Side-chain preferences of a minibinder against a DUF2147 domain protein

This site on a DUF2147 domain-containing protein from Paracoccaceae poses a problem of mixed chemistry. A run of leucine, valine and phenylalanine residues spans a short loop between two strands, while lysine, arginine and a pair of aspartates lie elsewhere in the same site. A binder has to accommodate both greasy and charged groups on one surface. All structures and binding effects described here are computed rather than measured, and may be mistaken.

Target sequence: MKLKTAVAALIAALTSAAAATADPTGLWKTEANDEGSYLVVDIGPCADRLCGVIVDARDKAGISRESYENLGRQIITDMAPDGANKWDDGEIWAPDEDKTYSASMELNGDVLEVEGCLLVFCRGQNWTRAE

Starting binder, 90 residues: SLDFNFKPIFETDKDGNIIIIIEVPSGDPKYILAFFLRLKKALKKLDKRNARRGKKKRITSVELYIEDGIWKIRVTFNDGSITTFILLVQ

This is the structural model for those sequences.
Amino acid sequence: MKLKTAVAALIAALTSAAAATADPTGLWKTEANDEGSYLVVDIGPCADRLCGVIVDARDKAGISRESYENLGRQIITDMAPDGANKWDDGEIWAPDEDKTYSASMELNGDVLEVEGCLLVFCRGQNWTRAE
Amino acid sequence: SLDFNFKPIFETDKDGNIIIIIEVPSGDPKYILAFFLRLKKALKKLDKRNARRGKKKRITSVELYIEDGIWKIRVTFNDGSITTFILLVQ
Repeated sequence: MKLKTAVAALIAALTSAAAATADPTGLWKTEANDEGSYLVVDIGPCADRLCGVIVDARDKAGISRESYENLGRQIITDMAPDGANKWDDGEIWAPDEDKTYSASMELNGDVLEVEGCLLVFCRGQNWTRAE
Repeated sequence: SLDFNFKPIFETDKDGNIIIIIEVPSGDPKYILAFFLRLKKALKKLDKRNARRGKKKRITSVELYIEDGIWKIRVTFNDGSITTFILLVQ
């Protein structure tokens, strides 16, 4: 008499997500202006910090503008880690004002909160993934 | 207590000094004083944080004054630079 022993492999569902550092790298859409236009920024490593470069400018329909004078310019400079989902001590350049602010970022899900500050007064945008 | 729901405008004067323009809901001296004291406290906290981070630029004074009927706040730094807040009543 042979027992059919199907040993059900106990698949331990211990594939819980490890507490991961948030990853702000990749392509991001800035907040649209009053005409619905926005930039695409490529955030990536620069030494031990993060920098962001303008790689596209799009109209409200998402169509790349035929030309944009600031393509390839660095908009985010030298963001340092400040926790699992936060970066600080960097700079952000506002192309429309031609002005540089102290910068911080916070990643919440698929939204990157980007802030530029002069002293204690800050303005921010919510950037979304460009895919 | 006062609510800081402001959207400041950032400018630079002809000498390169920073100007921060804030619209305030009231020009009442009690309101302006309360706003000033909250701002001064926040600036001192930022200054201490910057010093702990090794920044050498330090605030030396924060002064409230009125000029040509407009409330202003002057922040002076140890490197001689100045930041001026202009409080515009809505």

Each candidate is made from the baseline, meaning the best design so far, and is compared with it. Edits are always to the binder, and residues of the target are labelled as such.

The first candidate, F10I+I20N, ranks worse than the starting design. F10, on the binder's first strand, lies against target Y101, L118, F121 and R123, while I20 on the second strand only grazes target L118. The edited binder cannot be placed with confidence, so its contacts are unknown. Removing a broad ring and putting a polar amide near a leucine could each be costly.

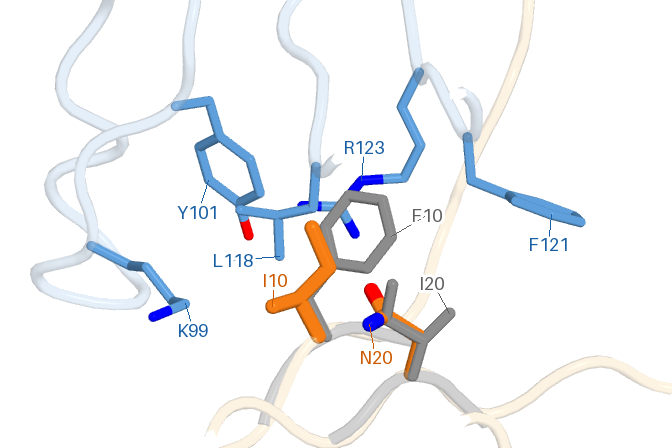
F10I+I20N laid onto the baseline pose near target Y101, L118, F121 and R123, with old side chains gray, new ones orange and target residues blue. Here and below, any dashes link polar atoms that lie close in one sampled model; a bond that most other predictions lack is treated as absent in the text.

F10M+T83W+F85Y is disfavored by the calculation. Besides replacing the F10 ring with a flexible chain, it alters the fifth strand, where T83 meets target L119 and F85 meets target L119 and F121. No reliable pose emerges. A bulky tryptophan and an added hydroxyl may fit poorly around the target leucine, but the three effects cannot be separated.

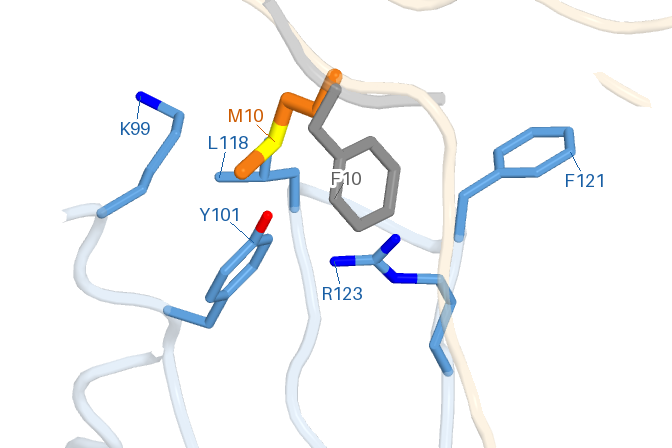
F10M overlaid on the baseline pose, with target K99, Y101, L118, F121 and R123.

With L43I+T83L, predicted affinity decreases. L43 on the binder's helix touches target L119 and V120, and T83 reaches the same target L119 from the sheet. Both replacements are hydrophobic, yet the binding mode becomes uncertain, which suggests that shape matters here as well as greasiness.

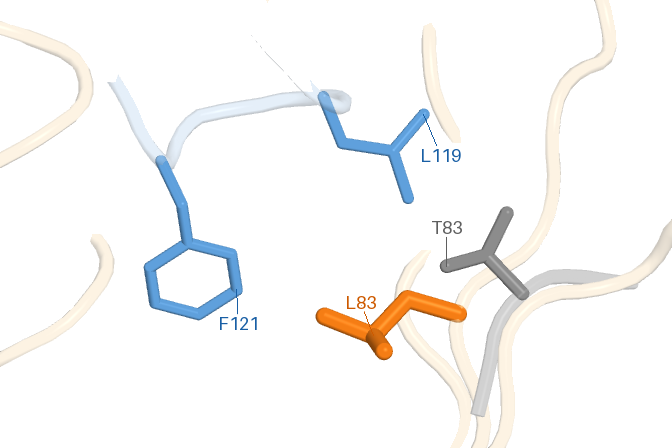
T83L beside target L119 and F121.

F10E+A42F is inferior by the score. It puts a carboxylate where F10 covers a largely nonpolar patch, and a large ring where A42, on the helix, just brushes target V120. Glutamate could in principle pair with target K99 or R123, but there is no dependable model to show this. A buried charge and a crowded helix face are both possible explanations.

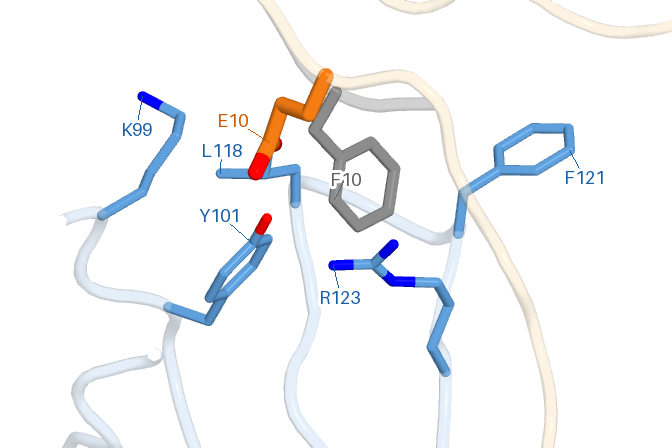
F10E superimposed on the baseline pose among target K99, Y101, L118, F121 and R123.

The combination P8I+L43Y+L46M ranks worse. In the baseline, the loop residue P8 rests on target F121, and the helix leucines L43 and L46 together cover target L119 and V120. The edits remove proline's backbone restraint and reshape both helix contacts at once. The resulting complex is too uncertain to show which change matters.

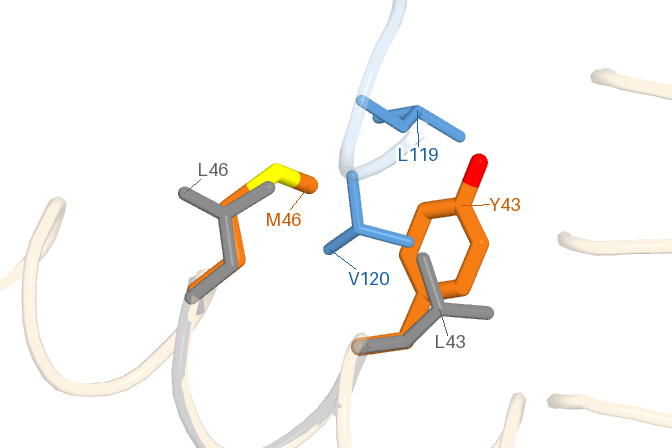
L43Y+L46M laid onto the baseline pose next to target L119 and V120.

L43H on its own decreases predicted affinity. The leucine that covers target L119 and V120 becomes a flat, polar ring, and the binder no longer has a well-defined placement. Those target side chains offer histidine no hydrogen-bond partner, so position 43 probably needs an aliphatic residue.

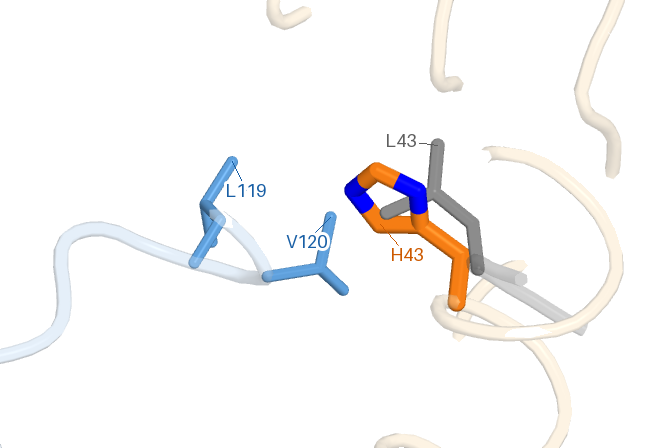
L43H with target L119 and V120.

The calculation disfavors the single edit T83L. Threonine contacts target L119, whereas the leucine variant yields no trustworthy pose. Threonine is compact and beta-branched, which suits a strand, and a longer side chain may crowd this spot. That reading also fits the earlier candidate containing T83W. It follows that the result for L43I+T83L need not reflect any fault in L43I.

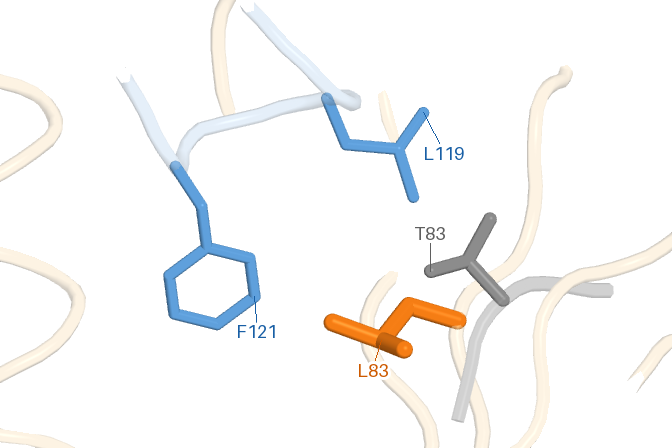
T83L shown against target L119 and F121.

I18D+L43I ranks far better and becomes the baseline. On the second strand, I18 makes only a nonpolar contact with target L118. D18 keeps that contact and adds a salt bridge to target K99. I43 touches target L119 and V120 just as leucine does, and the binder shifts its position on the target. The new charge pair is the likeliest source of the gain, since it could fix an orientation that greasy contacts alone define loosely. Neither edit is tested alone, however, so the credit belongs to the pair.

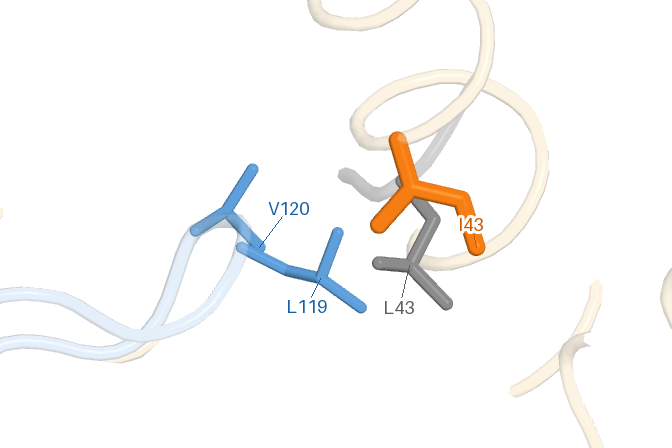
L43I alongside target L119 and V120.

Predicted affinity increases with F85V, and the edit is carried forward. F85 touches target L119 and F121, and the smaller valine keeps only the latter. Contacts appear elsewhere, with P8 reaching target C122 and I20 reaching target L119. A small, strand-favoring side chain may let the rest of the binder settle closer, so that giving up a local contact helps the interface as a whole.

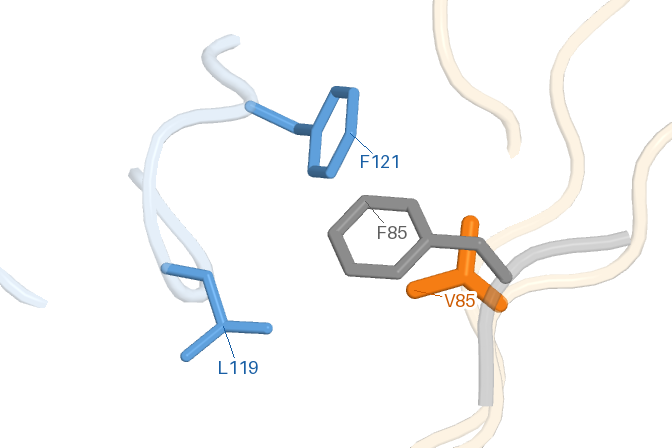
F85V near target L119 and F121.

L2N+I43L+R49K is superior by the score, and all three edits enter the baseline. R49 on the helix has no stable partner on the target, but K49 forms a salt bridge with target D88. Position 43 returns to leucine, now touching target L119 but not V120, and loop position 2 makes no lasting contact before or after. Target L119 also gains a contact from F77 and loses the one from I20. The salt bridge is a plausible cause, perhaps because the shorter lysine places its charge better than arginine does, although the restored leucine may contribute too.

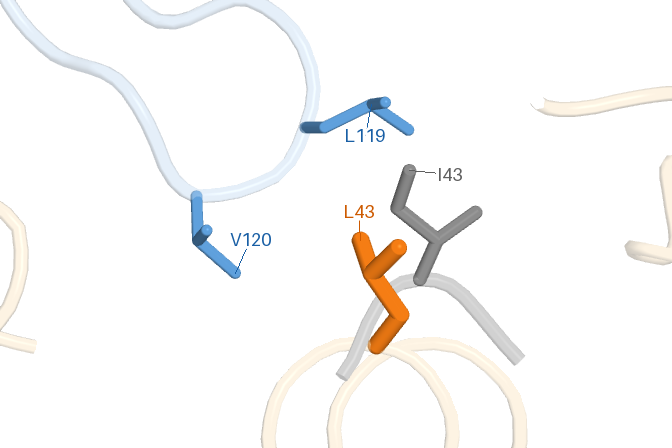
I43L next to target L119 and V120.

F4V+F10Y is strongly disfavored by the calculation. In this baseline the loop residue F4 lies on target V120 and F121, and valine holds neither contact. Y10 keeps most of the packing of F10, apart from target C122, and adds hydrogen bonds to the backbone of target G116, F121 and R123. F35 meanwhile loses touch with target F121. The new bonds may fail to repay the lost nonpolar cover or the cost of stripping water from the hydroxyl, but the effect of tyrosine alone is unknown.

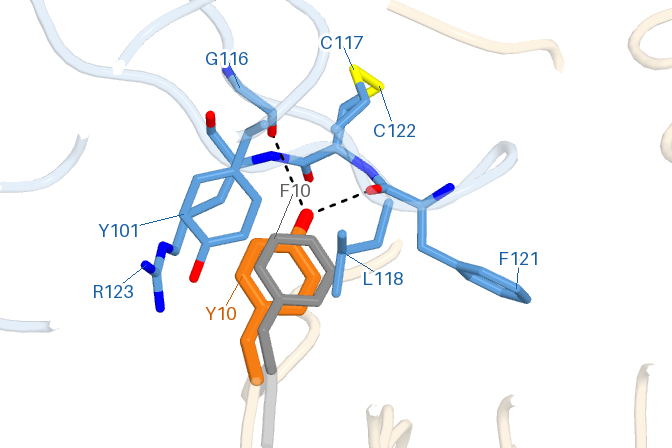
F10Y with target Y101, G116, L118, F121, C122 and R123.

F10I+I20V ranks worse than the baseline. I10 retains target Y101 and L118 and picks up target K99, but no longer reaches target F121, C122 or R123. V20 keeps the contacts of I20 with target L118 and F121, while F35 separates from target F121. The contacts point toward position 10, though this pair alone cannot establish that.

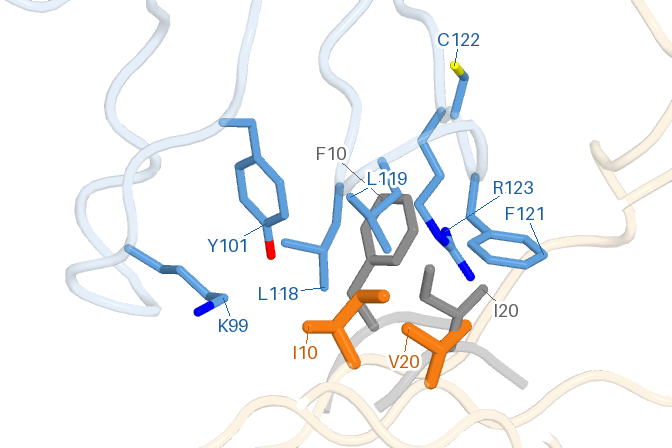
F10I+I20V among target K99, Y101, L118, F121, C122 and R123.

For I20Y+L46M+K55R, predicted affinity decreases sharply. Y20 touches target F121 but gives up target L118. M46 still covers target L119 and V120, and R55 preserves its loop's salt bridge to target D89 while adding a hydrogen bond to that residue's backbone. The binder moves, however: F4 leaves target V120, P8 leaves target C122, and F10 trades target Y101 for K99. One interpretation is that tyrosine is too large for position 20 and displaces its neighbors, though the other edits may share the responsibility.

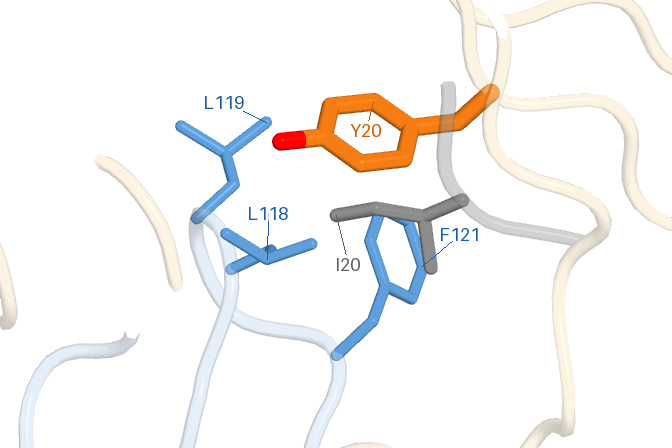
I20Y beside target L118, L119 and F121.

By the score, P8E+F10I is inferior. P8 lies against target F121, C122 and R123 and makes a backbone hydrogen bond to that arginine. E8 keeps only the hydrogen bond and forms no salt bridge, despite the opposite charge nearby. I10 withdraws from the same three target residues, so both edits appear to uncover one stretch of strand. The contact of F35 with target F121 and the salt bridge from R53 to target D89 also disappear.

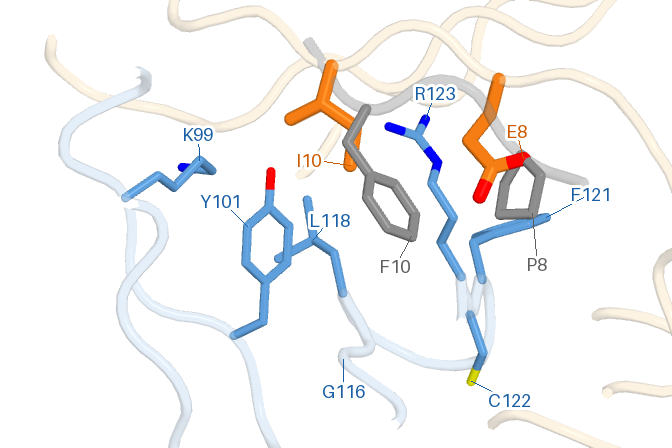
P8E+F10I with target Y101, L118, F121, C122 and R123.

Made alone, F10I ranks worse. Isoleucine again touches target K99, Y101 and L118 while losing target F121, C122 and R123, and this time the cost can be assigned to position 10. The likely reason is reach: a flat phenyl ring spans a patch that a short, branched side chain only partly covers.

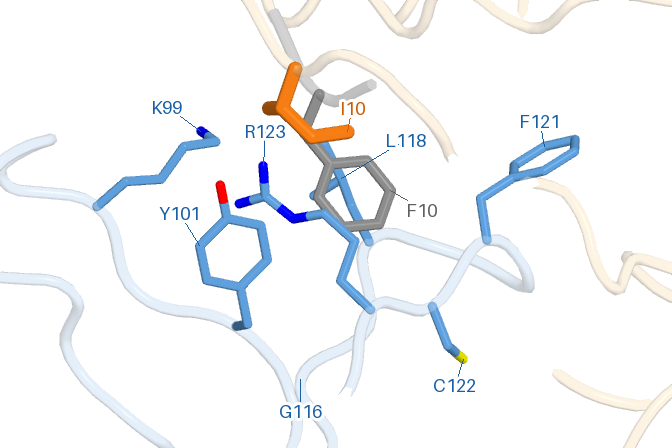
F10I amid target K99, Y101, L118, F121, C122 and R123.

I22F leaves predicted affinity about the same and is not carried forward. Either side chain at this second-strand position rests against target F121. With phenylalanine, N5 gains packing and a hydrogen bond to the backbone of target C122, and A42 meets target V120. The position seems to tolerate a larger hydrophobic group, but the contacts do not explain why these additions bring no benefit.

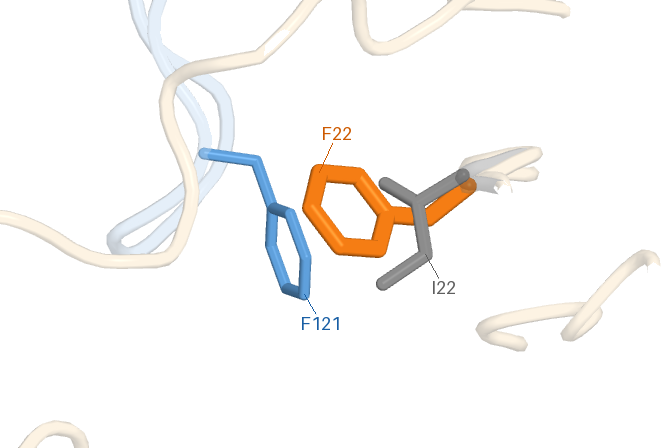
I22F next to target F121.

F10V+R53G ranks far worse. Like isoleucine, V10 touches only target K99, Y101 and L118. Glycine removes the helix arginine that bridges to both target D88 and D89, and K55 loses its own salt bridge to target D89. Glycine may also loosen the helix. The size of the drop probably reflects damage to both the nonpolar and the charged parts of the interface, in unknown shares.

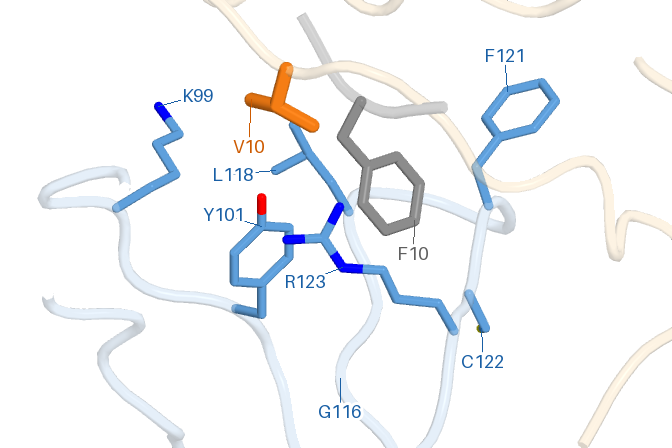
F10V with target K99, Y101, L118, F121, C122 and R123.

The best design overall is the starting binder with L2N+I18D+R49K+F85V, position 43 having returned to leucine. It ranks far better than the start, and its interface is predicted with confidence.

Final sequence: SNDFNFKPIFETDKDGNDIIIIEVPSGDPKYILAFFLRLKKALKKLDKKNARRGKKKRITSVELYIEDGIWKIRVTFNDGSITTVILLVQ

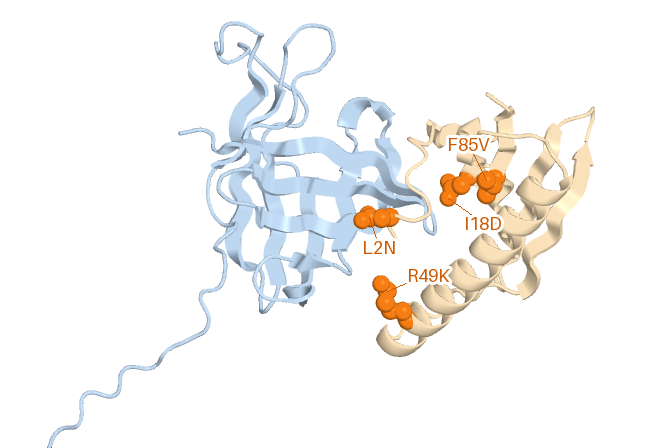
The whole final complex, with the target pale blue, the binder pale orange and the side chains that differ from the start shown as orange spheres.

The predictions favor a binder that encloses the target's hydrophobic run from L118 to F121 in closely fitted nonpolar side chains. Target F121 is surrounded by binder F4, P8, F10, I20, I22, F35, L39 and V85, and target L119 by binder L43, L46, V75, F77 and T83. Single edits give the firmest guidance: phenylalanine over isoleucine at position 10, leucine over histidine at 43, threonine over leucine at 83, and valine over phenylalanine at 85. Position 22 accepts isoleucine or phenylalanine. Combined edits suggest, less firmly, keeping a ring at 4, proline at 8 and a medium aliphatic residue at 20.

Around that core, the favored designs match the target's charges. Aspartate at 18 pairs with target K99, which also makes a hydrogen bond with T12, and the basic residues K49, R53 and K55 face the target's acidic pair, D88 and D89. Support for these pairings comes only from candidates with several edits. On the computed evidence, the changes to avoid are losing the ring at 10, placing polar groups against the hydrophobic loop, adding bulk at 83 and probably at 20, and removing the positive charge opposite the target's aspartates.